Client: The target is a DUF7668 domain-containing protein from Bacteria, and the sequence may be one domain of it. I have its sequence and a starting antibody Fv, with VH as HC and VL as LC.

Target: MQRPSLDAAEADIIAFARAWVRFAAQHGLDEALGLIDRRDSDPPWSEAFVRAMSDDHFGDCQTCVITDPDAFSDLGVFAYRYNDDSGFAVDHDLAMNHQRSDFTAQFVFSKTPHGYAIYLEDIHVL

Starting design: VH: QVQLQQSGPELEKPGASVKISCKASGYISKKVFINWVKQSHGKSLEWIGLINIELGFSSYNQKFRGKATLTVDKSSSTAYMDLLSLTSEDSAVYFCARSVSRRSGFDYWGSGTPVTVSS VL: DIELTQSPAIMSASPGEKVTMTCSASSSVSYIHWYQQKSGTSPKRWIYDTSKLDSGVPGRFSGSGSGNSYSLTISSVEAEDDATYYCQQANQAPITFGSGTKVEIK

Modelled complex:
């Protein structure tokens, strides 16, 4: 997966977030996390962590995590710009366990001299 | 209790600018957005944009880019909207409204700030 | 932009009647919100996430739908339901509203 350049349009930022969600659905969250950056203050993101969150929401009957977003044509996606032009945030609604869910993944794209640092800021229920 | 207190009515001449405030009280977190909505003559509602109170990031309706500028003062939990280069088409009631997610809608609304642009 | 078309624009009803209004989206959406606005007041969240009633909303109200077609139903209207009802999508920017359905109670 290619990171967006510092001169990328908002649409390219959104496309990266969606491509990352697709990759996570196809290859697993642990592999997808290797494609972006991590901070020491981040949650302990892992397959088990997201699966436990999914099981709590859907009950113990399902252990599937993130579903390929391309199976759904109408998942919500919203991009935000920081007023100081330091980067973007992107909310991408998630399908979980092969169905629509109340979960949203939030990404932060922070400008650096060398490109965007990209973090998974949160996965939360609305 | 969550409340949104808006600044009072404005009467301006064409070409002027106005700054409208929306002070949020109650629970404030990284999830709280203030949305701005224009209502012309008690009819249609148009979304202008939103701003995150704590983090200061925003999104605008393209129609209002260059017309509206959204800012925050997080120490006072106050959102602001500047309307620039006023014309009679900007005469409307402007609401601020809180949201905590796109899936919950706008759960609290301010009382509205009437803006009248008259020569 | 996702255009929301509300129908009818205006309706009249007598107390006790069932009324249904619709909100049609130009592109498929996952959820719709509804707001009630009485003359001279701010809108109030009424129904959110398609079918969830806000606190204090009477049980005679319901919301349903999916994709491109959504509805708000009042099973037995009361005088206090006299208002304009707006639908809203927030799936994608810009957030958009329908033009409203004005309900007049006779």
């Amino acid at each position: 997966m290619q990171r967006p350049s510092l001169d990328a349009a908002e649409a390219d930022i959104i496309a990266f977030a969606r491509a990352w969600v697709r990759f996570a659905a196809q290859h697993g969250l642990d592999e997808a996390l290797g494609l972006i950056d991590r901070r020491d203050s981040d949650p302990p993101w892992s397959e088990a962590f997201v699966r436990a969150m999914s099981d709590d929401h859907f009950g113990d009957c399902q252990t599937c995590v993130i579903t390929d977003p391309d199976a759904f044509s109408d998942l919500g996606v919203f991009a935000y710009r920081y007023n100081d032009d330091s980067g973007f945030a992107v909310d991408h609604d998630l399908a979980m366990n092969h169905q629509r869910s109340d979960f949203t993944a939030q990404f932060v794209f922070s400008k650096t001299p060398h490109g965007y640092a990209i973090y998974l800021e949160d996965i939360h229920v609305l | 209790q969550v409340q949104l207190q808006q600044s009072g009515p404005e009467l301006e001449k064409p070409g002027a600018s106005v700054k409208i405030s929306c002070k949020a009280s109650g629970y404030i977190s990284k999830k709280v957005f203030i949305n701005w909505v224009k209502q012309s003559h008690g009819k249609s509602l148009e979304w202008i944009g939103l701003i995150n109170i704590e983090l200061g990031f925003s999104s605008y309706n393209q129609k209002f880019r260059g017309k509206a500028t959204l800012t925050v003062d997080k120490s006072s939990s106050t959102a602001y909207m500047d309307l620039l280069s006023l014309t009679s088409e900007d005469s409307a009631v402007y609401f601020c409204a809180r949201s905590v997610s796109r899936r919950s809608g706008f759960d609290y609304w301010g009382s509205g700030t009437p803006v009248t642009v008259s020569s | 932009d996702i255009e929301l078309t509300q129908s009818p624009a205006i309706m009249s009803a007598s107390p006790g009647e069932k009324v249904t209004m619709t909100c049609s989206a130009s592109s498929s959406v996952s959820y719709i919100h509804w707001y009630q606005q009485k003359s001279g007041t701010s809108p109030k969240r009424w129904i959110y996430d398609t079918s969830k009633l806000d606190s204090g909303v009477p049980g005679r109200f319901s919301g349903s739908g999916s994709g491109n077609s959504y509805s708000l139903t009042i099973s037995s209207v009361e005088a206090e339901d006299d208002a304009t009802y707006y639908c809203q999508q927030a799936n994608q920017a810009p957030i958009t509203f329908g033009s409203g359905t004005k309900v007049e109670i006779k």

What is known about the target, and what does the binding site look like?

Consultant: The family name marks a domain of unknown function, so the surface itself has to guide us. The site centers on a strand carrying F78, Y80 and Y82, with R81 and N83 alongside. Acidic D91 and D93 lie on a neighboring strand, and a loop running from S73 to G76 forms one edge. In the starting model, HC covers most of the strand, while LC reaches the loop and F78. Binder numbering here runs sequentially along each chain.

The structures are computed models, and the direction of every binding change is likewise a computational prediction that no measurement has confirmed. Whether any of these designs really binds is unknown.

Client: Start with LC, in CDR-L3. What does the N91K change do?

Consultant: In the parent, the N91 side chain hydrogen-bonds to the backbone of target D74, and its own backbone pairs with the backbone of target V77. The N91K mutant is predicted to destabilize the complex, so the parent stays. The model gives K91 no reliable placement, so its contacts can't explain the result. One plausible reason is that the longer, charged lysine cannot replace asparagine's compact amide.

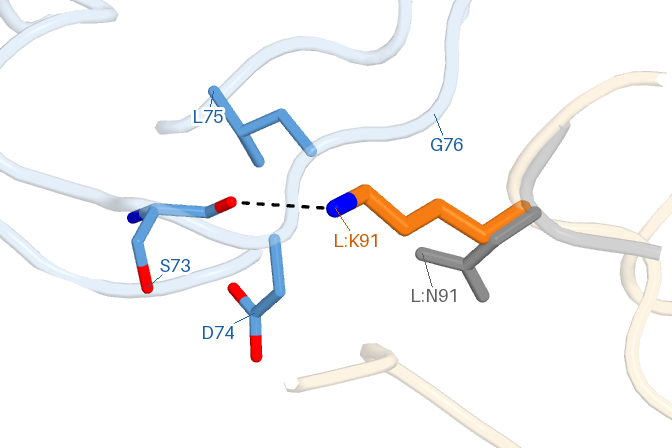
LC N91K beside target S73, D74, L75 and G76, with the old side chain in gray, the new one in orange and the target in blue. Here and below, any dashes link polar atoms that lie close in one sampled model; the text goes by what most predictions agree on, which may be fewer bonds.

Client: Now CDR-H2 of HC. What about F57Y?

Consultant: F57 lies against target Y80 and Y82. Changing it to tyrosine is predicted to stabilize the complex, and F57Y becomes the parent. Y57 keeps both aromatic neighbors and also touches target A89. The likely reason is that tyrosine preserves the aromatic ring while adding a polar hydroxyl at its tip.

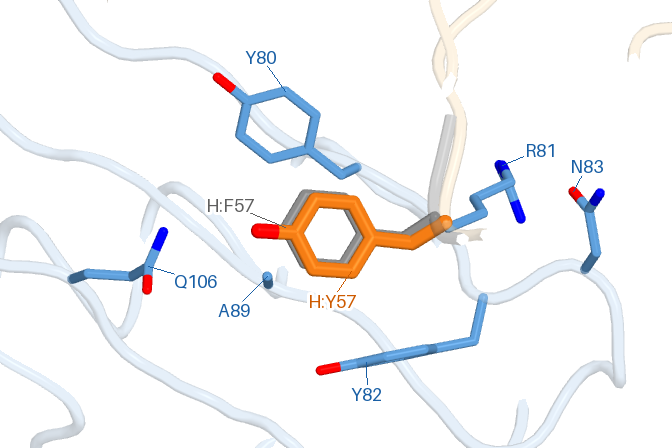
HC F57Y near target Y80, R81, Y82, N83, A89 and Q106.

Client: Three LC changes together next: S28G + S30T + A93S. What do those residues do beforehand?

Consultant: S28 and S30, both in CDR-L1, hydrogen-bond to target D74. S30 also bonds to the D74 backbone and to target R100. A93, in CDR-L3, rests against target F78. The triple mutant is predicted to destabilize the complex, and the parent is kept. G28 has almost no contact with D74, T30 touches D74 and R100 without the earlier hydrogen bonds, and S93 still meets F78. Lost polar contact at the loop is a reasonable explanation, but the test can't divide the blame among the three changes.

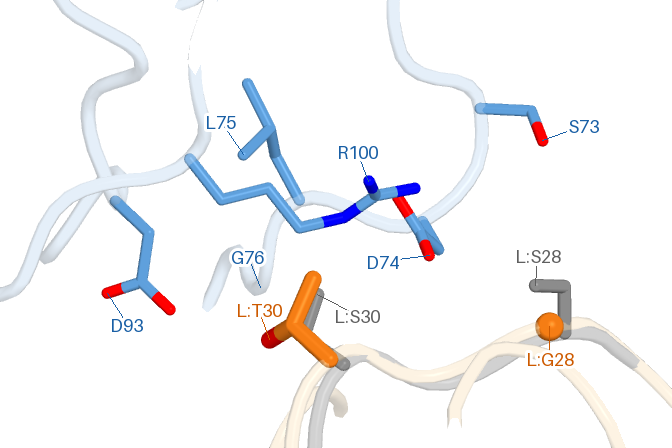
LC S30T and S28G facing target S73, D74, L75, G76, D93 and R100.

Client: What if S30 alone changes, to a much larger residue: S30Y?

Consultant: S30 is the same small residue, hydrogen-bonded to target D74 and R100. The S30Y mutant is predicted to leave the stability of the complex essentially unchanged, so it isn't carried forward. Y30 lies against R100 but gives up the bonds to D74. Elsewhere in LC, S28 loses its contact with D74, and N91 loses its backbone pairing with V77. The tyrosine's broad contact with R100 may offset those losses.

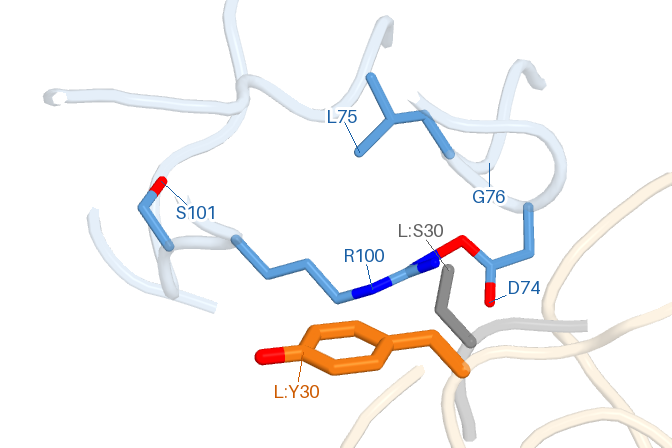
LC S30Y with target D74, L75, G76, R100 and S101.

Client: Back to CDR-H2. How does S59T fare?

Consultant: S59 touches target F78, and its side chain hydrogen-bonds to the backbone of target A79. Here too, the complex is predicted to be neither stabilized nor destabilized, and the parent remains. T59 keeps the bond to A79 and shifts its other contact from F78 to Y80. HC W47 and L50 lose contact with F78, and LC S28 loses contact with D74. Threonine retains the hydroxyl, which probably explains why so small an enlargement is tolerated.

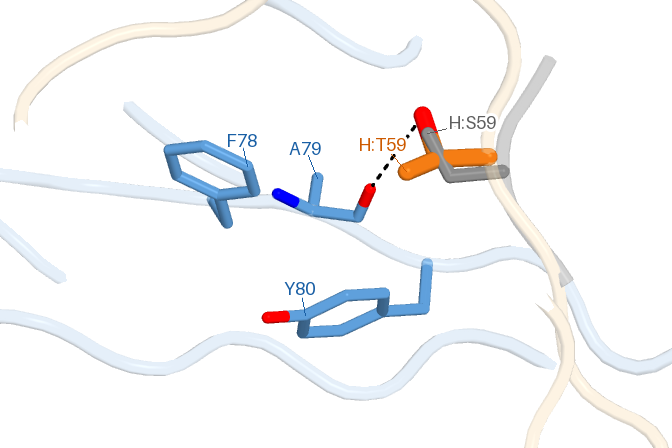
HC S59T beside target F78, A79 and Y80.

Client: G56 is in the same loop and has no side chain. What about G56E?

Consultant: G56 contributes only through its backbone, which hydrogen-bonds to the side chain of target N83. The G56E mutant is predicted to stabilize the complex by a large margin, and it becomes the parent. E56 pairs with N83 backbone to backbone, and HC R65 gains a salt bridge with target E10. Against that, W47 and L50 lose contact with F78, and LC S28 loses its bond to D74. The new charge pair at R65 may help, but the contacts don't fully explain so large a gain, and the glutamate side chain itself makes no listed contact.

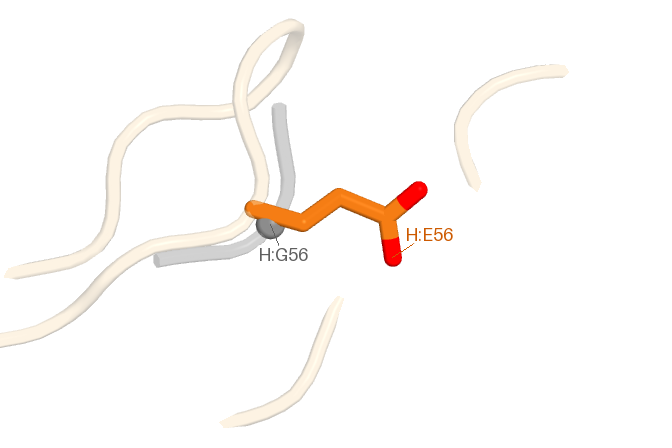
HC G56E, where no target residue is close enough to be drawn.

Client: K31 is in CDR-H1. Does K31Y matter?

Consultant: K31 has no steady contact with the target. Replacing it is predicted to have no clear effect on the stability of the complex, so the parent stays. Y31 does find partners, with a hydrogen bond to target D122 and contact with H124. These additions lie away from the F78 and Y80 center, and perhaps they only make up for what the lysine's charge was contributing.

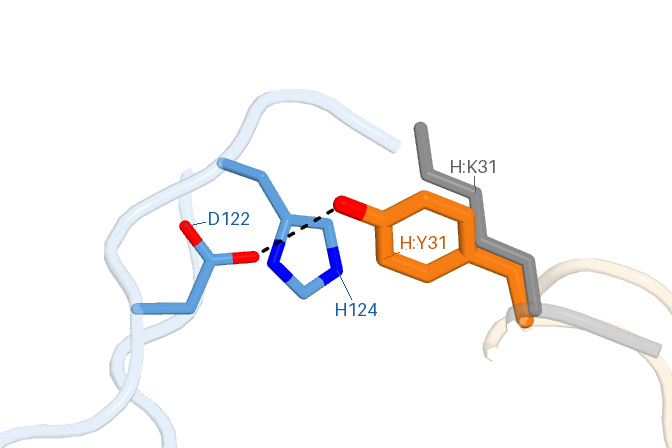
HC K31Y with target D122 and H124.

Client: Next is an HC triple: Y57F + R102P + R103F. It touches CDR-H2 and CDR-H3 together.

Consultant: Y57 contacts target Y80, Y82 and A89 and hydrogen-bonds to Q106. R102 lies on F78 and forms a salt bridge with D93, while R103 touches D102 and L126 and forms a salt bridge with D102. The triple mutant is predicted to stabilize the complex and becomes the parent.

F57 keeps its three neighbors but not the bond to Q106. P102 contacts F78 and Y80, and F103 reaches G76, V77, F78 and D91. W47, L50 and S59 now all meet F78, though S59 leaves Y80. The likely gain is broader nonpolar contact around F78, enough to outweigh the lost charge pairs. No single change can claim the credit.

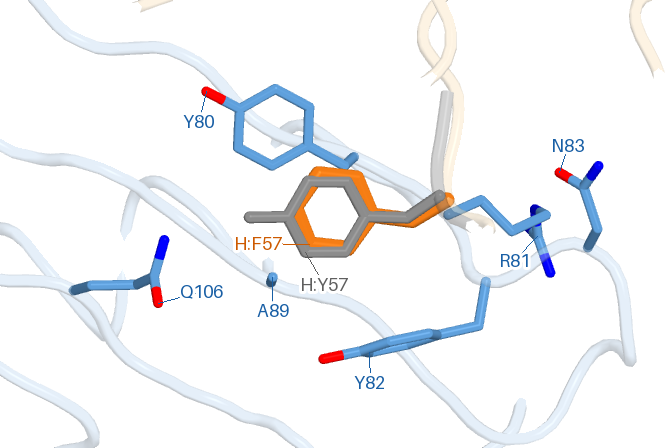
HC Y57F near target Y80, R81, Y82, N83, A89 and Q106.

Client: Another HC triple: E56M + S58P + P102T. What is at stake?

Consultant: E56 pairs with the N83 backbone. S58 pairs with the R81 backbone and also uses its side chain to hydrogen-bond to N83. P102 covers F78 and Y80. This mutant is predicted to destabilize the complex severely, and the parent is retained. None of the three new residues has a dependable modelled position, so there are no new contacts to interpret. Proline lacks the backbone NH found in serine, which could disturb the strand-like pairing at position 58, but the changes are not separated.

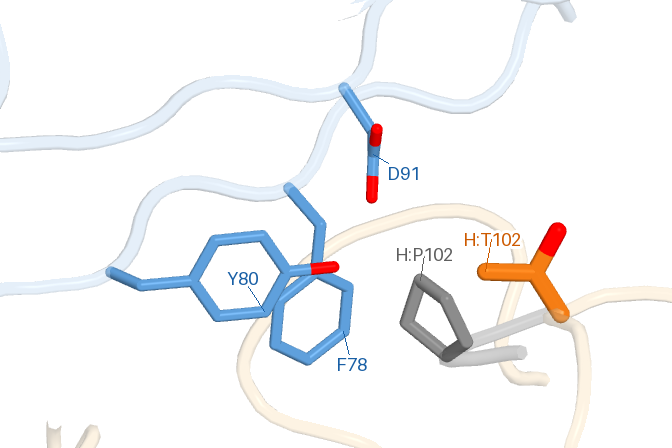
HC P102T laid onto the earlier design's pose, with target F78, Y80 and D91.

Client: Return to LC N91, this time with a nonpolar residue: N91V?

Consultant: N91 still has its side-chain bond to the D74 backbone and its backbone pairing with V77. Valine is predicted to destabilize the complex, and the parent holds. V91 keeps the pairing with V77 but cannot make the bond to D74. HC F103 gains contact with D93, while LC Y31 loses it. The missing amide is the simplest explanation, and it also fits N91K.

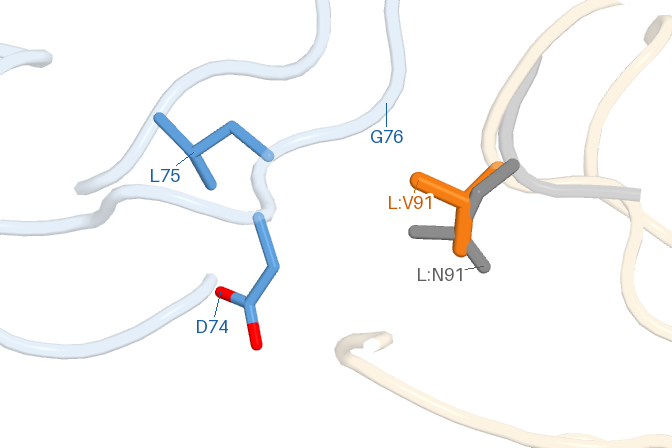
LC N91V beside target D74, L75 and G76.

Client: P102 lies near acidic residues. Would P102K use them?

Consultant: P102 touches F78 and Y80. The P102K mutant does form a salt bridge with D93, yet it is predicted to destabilize the complex strongly, so the parent is unchanged. K102 keeps F78 but loses Y80. L50 and S59 also leave F78, and F103 leaves G76. Small gains appear elsewhere: K31 meets H124, S59 meets Y80, and S101 meets L126. A flexible, charged chain probably suits this aromatic patch less well than compact proline.

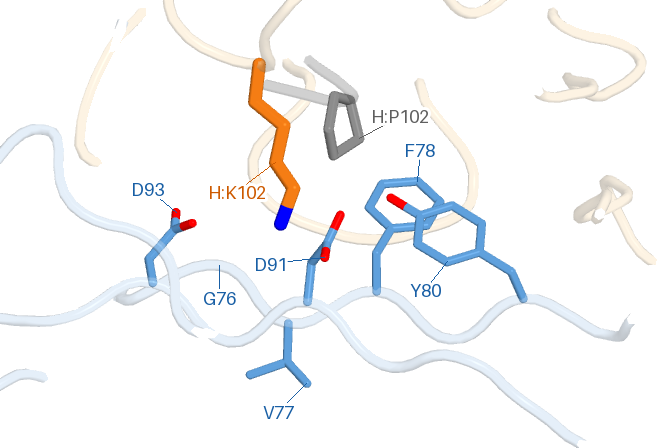
HC P102K with the old binder laid onto the new pose, beside target G76, V77, F78, Y80, D91 and D93.

Client: What about a charge at L50, in CDR-H2: L50D?

Consultant: L50 is a nonpolar side chain resting on F78 and Y80. L50D is predicted to destabilize the complex to a large degree, and the parent stays. The model can't place D50 with confidence, so its new contacts are unknown. Putting a negative charge where a greasy side chain met two aromatic residues is the likely problem.

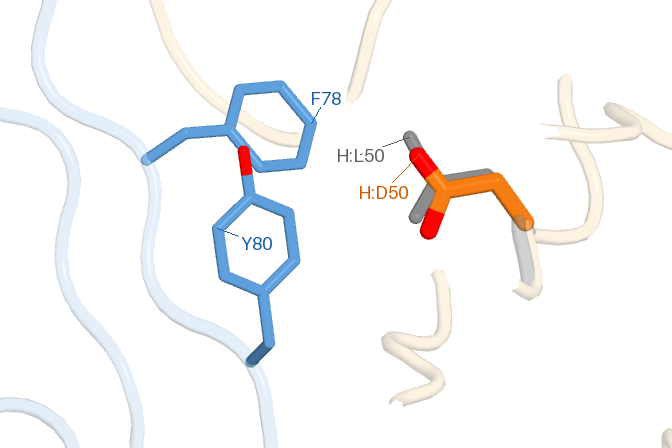
HC L50D laid onto the earlier design's pose, with target F78 and Y80.

Client: And F57P + S59Y + P102Y, all in HC?

Consultant: F57 contacts Y80, Y82 and A89. S59 touches F78 and bonds to the A79 backbone, while P102 covers F78 and Y80. Together, the changes are predicted to destabilize the complex heavily, so they are not adopted. No new side chain has a trustworthy position. Losing the aromatic ring at 57 and crowding 59 with a bulky residue are both plausible causes, but the combination can't rank them.

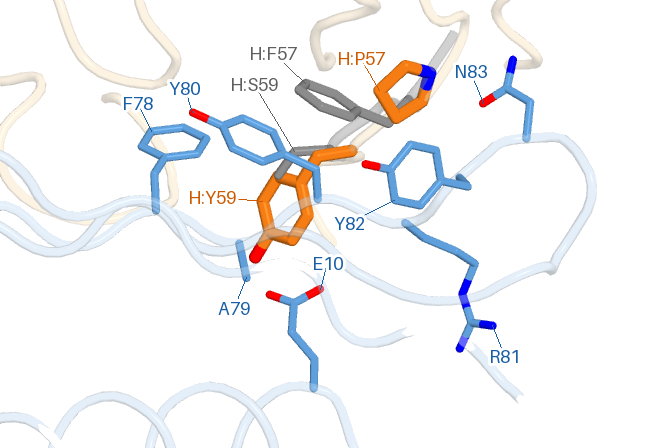
HC F57P and S59Y laid onto the earlier design's pose, with target E10, F78, A79, Y80, R81, Y82 and N83.

Client: F103 arrived as part of a group. What does F103P show on its own?

Consultant: F103 spans G76, V77, F78 and D91. Its replacement by proline is predicted to destabilize the complex, and the parent is kept. P103 retains only F78, and W47, L50 and S59 all lose contact with that same residue. K31 gains H124 and LC S28 regains a bond to D74, without compensating. Proline is smaller and not aromatic, so it probably covers too little of the surface.

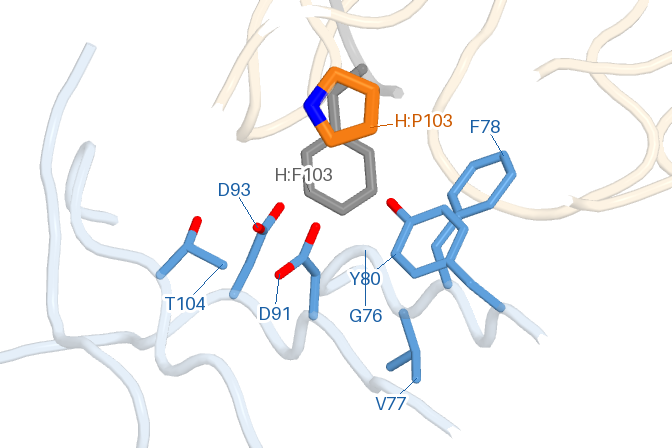
HC F103P near target G76, V77, F78, Y80, D91, D93 and T104.

Client: Now a mixed set: L55Y + S58V in HC, with I95L in LC.

Consultant: L55 only grazes Y82. S58 pairs with the R81 backbone and hydrogen-bonds to N83 through its side chain, and LC I95 lies on F78. The mutant is predicted to destabilize the complex by a wide margin, leaving the parent in place. Y55 still only grazes Y82, and L95 still meets F78. V58 keeps the backbone pairing and touches R81 and N83, but loses the side-chain bond. S59 also loses its bond to A79. Valine's lack of a hydroxyl is the clearest suspect, though not an isolated one.

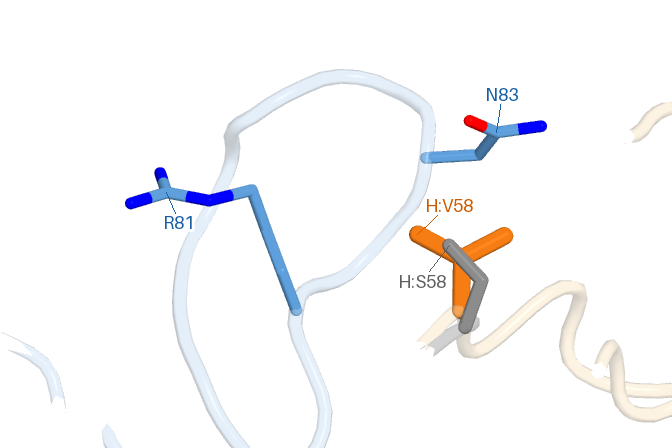
HC S58V with target R81 and N83.

Client: Finally for P102, a nonpolar replacement: P102I?

Consultant: P102 has the same two aromatic partners, F78 and Y80. Even this uncharged swap is predicted to destabilize the complex greatly, so the parent stands. I102 keeps F78 but loses Y80, while S59 and F103 both lose F78. New contacts from K31 to H124, S101 to L126 and F103 to H92 don't make up for it. As with lysine, a more flexible side chain loses Y80, which suggests that proline's rigid, compact shape matters here.

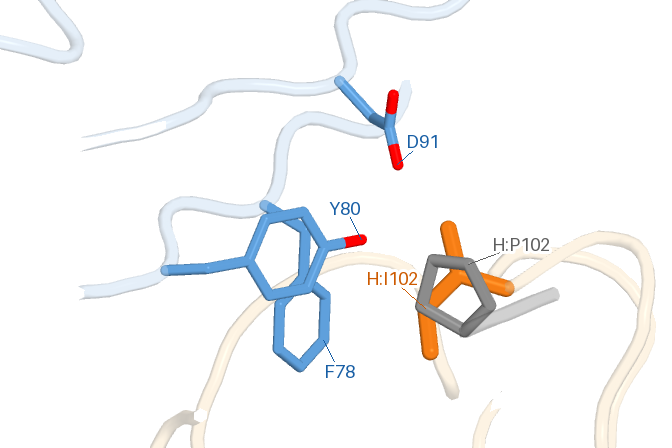
HC P102I beside target F78, Y80 and D91.

Client: Which design is the overall best, and how does it differ from the start?

Consultant: It is the parent set by the Y57F + R102P + R103F mutant. Relative to the start it carries G56E, R102P and R103F in HC; position 57 has returned to phenylalanine. It is predicted to stabilize the complex greatly compared with the start, and its modelled interface is confident.

Final design: VH: QVQLQQSGPELEKPGASVKISCKASGYISKKVFINWVKQSHGKSLEWIGLINIELEFSSYNQKFRGKATLTVDKSSSTAYMDLLSLTSEDSAVYFCARSVSPFSGFDYWGSGTPVTVSS VL: DIELTQSPAIMSASPGEKVTMTCSASSSVSYIHWYQQKSGTSPKRWIYDTSKLDSGVPGRFSGSGSGNSYSLTISSVEAEDDATYYCQQANQAPITFGSGTKVEIK

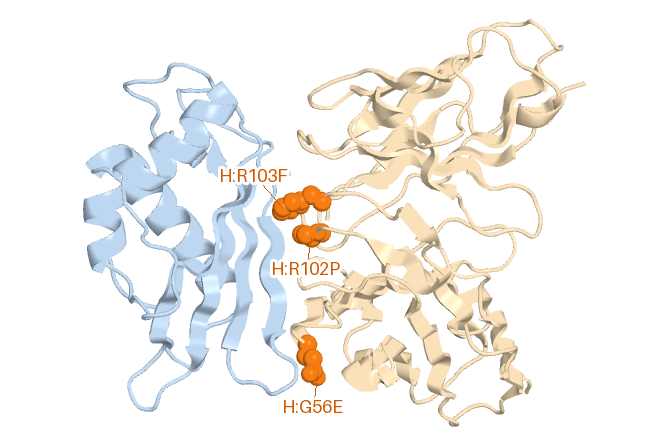
The whole final complex, with the target in pale blue, the binder in pale orange and the side chains that differ from the start as orange spheres.

Client: So what does this target want from a binder?

Consultant: The predictions favor a nonpolar, largely aromatic HC surface over F78 and Y80, built from F33, W47, L50, F57, P102 and F103. L50 should stay greasy, since aspartate there is strongly disfavored. Position 57 favors an aromatic ring, but whether tyrosine or phenylalanine is better depends on unseparated changes. At 102, proline is favored over both lysine and isoleucine, so neither charge nor greasiness alone is enough. At 103, phenylalanine is favored over proline; its advantage over arginine was seen only in a group.

Around that center, the predictions favor small polar residues that fit the strand's edge. S58 bonds to N83 and pairs with R81, and both mutants that change it fare badly, though always with other changes. S59 tolerates threonine; tyrosine is suspect but untested alone. Glutamate at 56 is strongly favored over glycine, for reasons the contacts only partly show.

On LC, N91 is the clearest anchor: both lysine and valine are disfavored, consistent with a need for its amide near D74. S30 is more forgiving, since tyrosine is neutral there. Overall, the advice is to protect the contacts with F78 and Y80, keep the polar bonds at the edges, and avoid trading either for a new salt bridge or a distant contact without testing the change alone.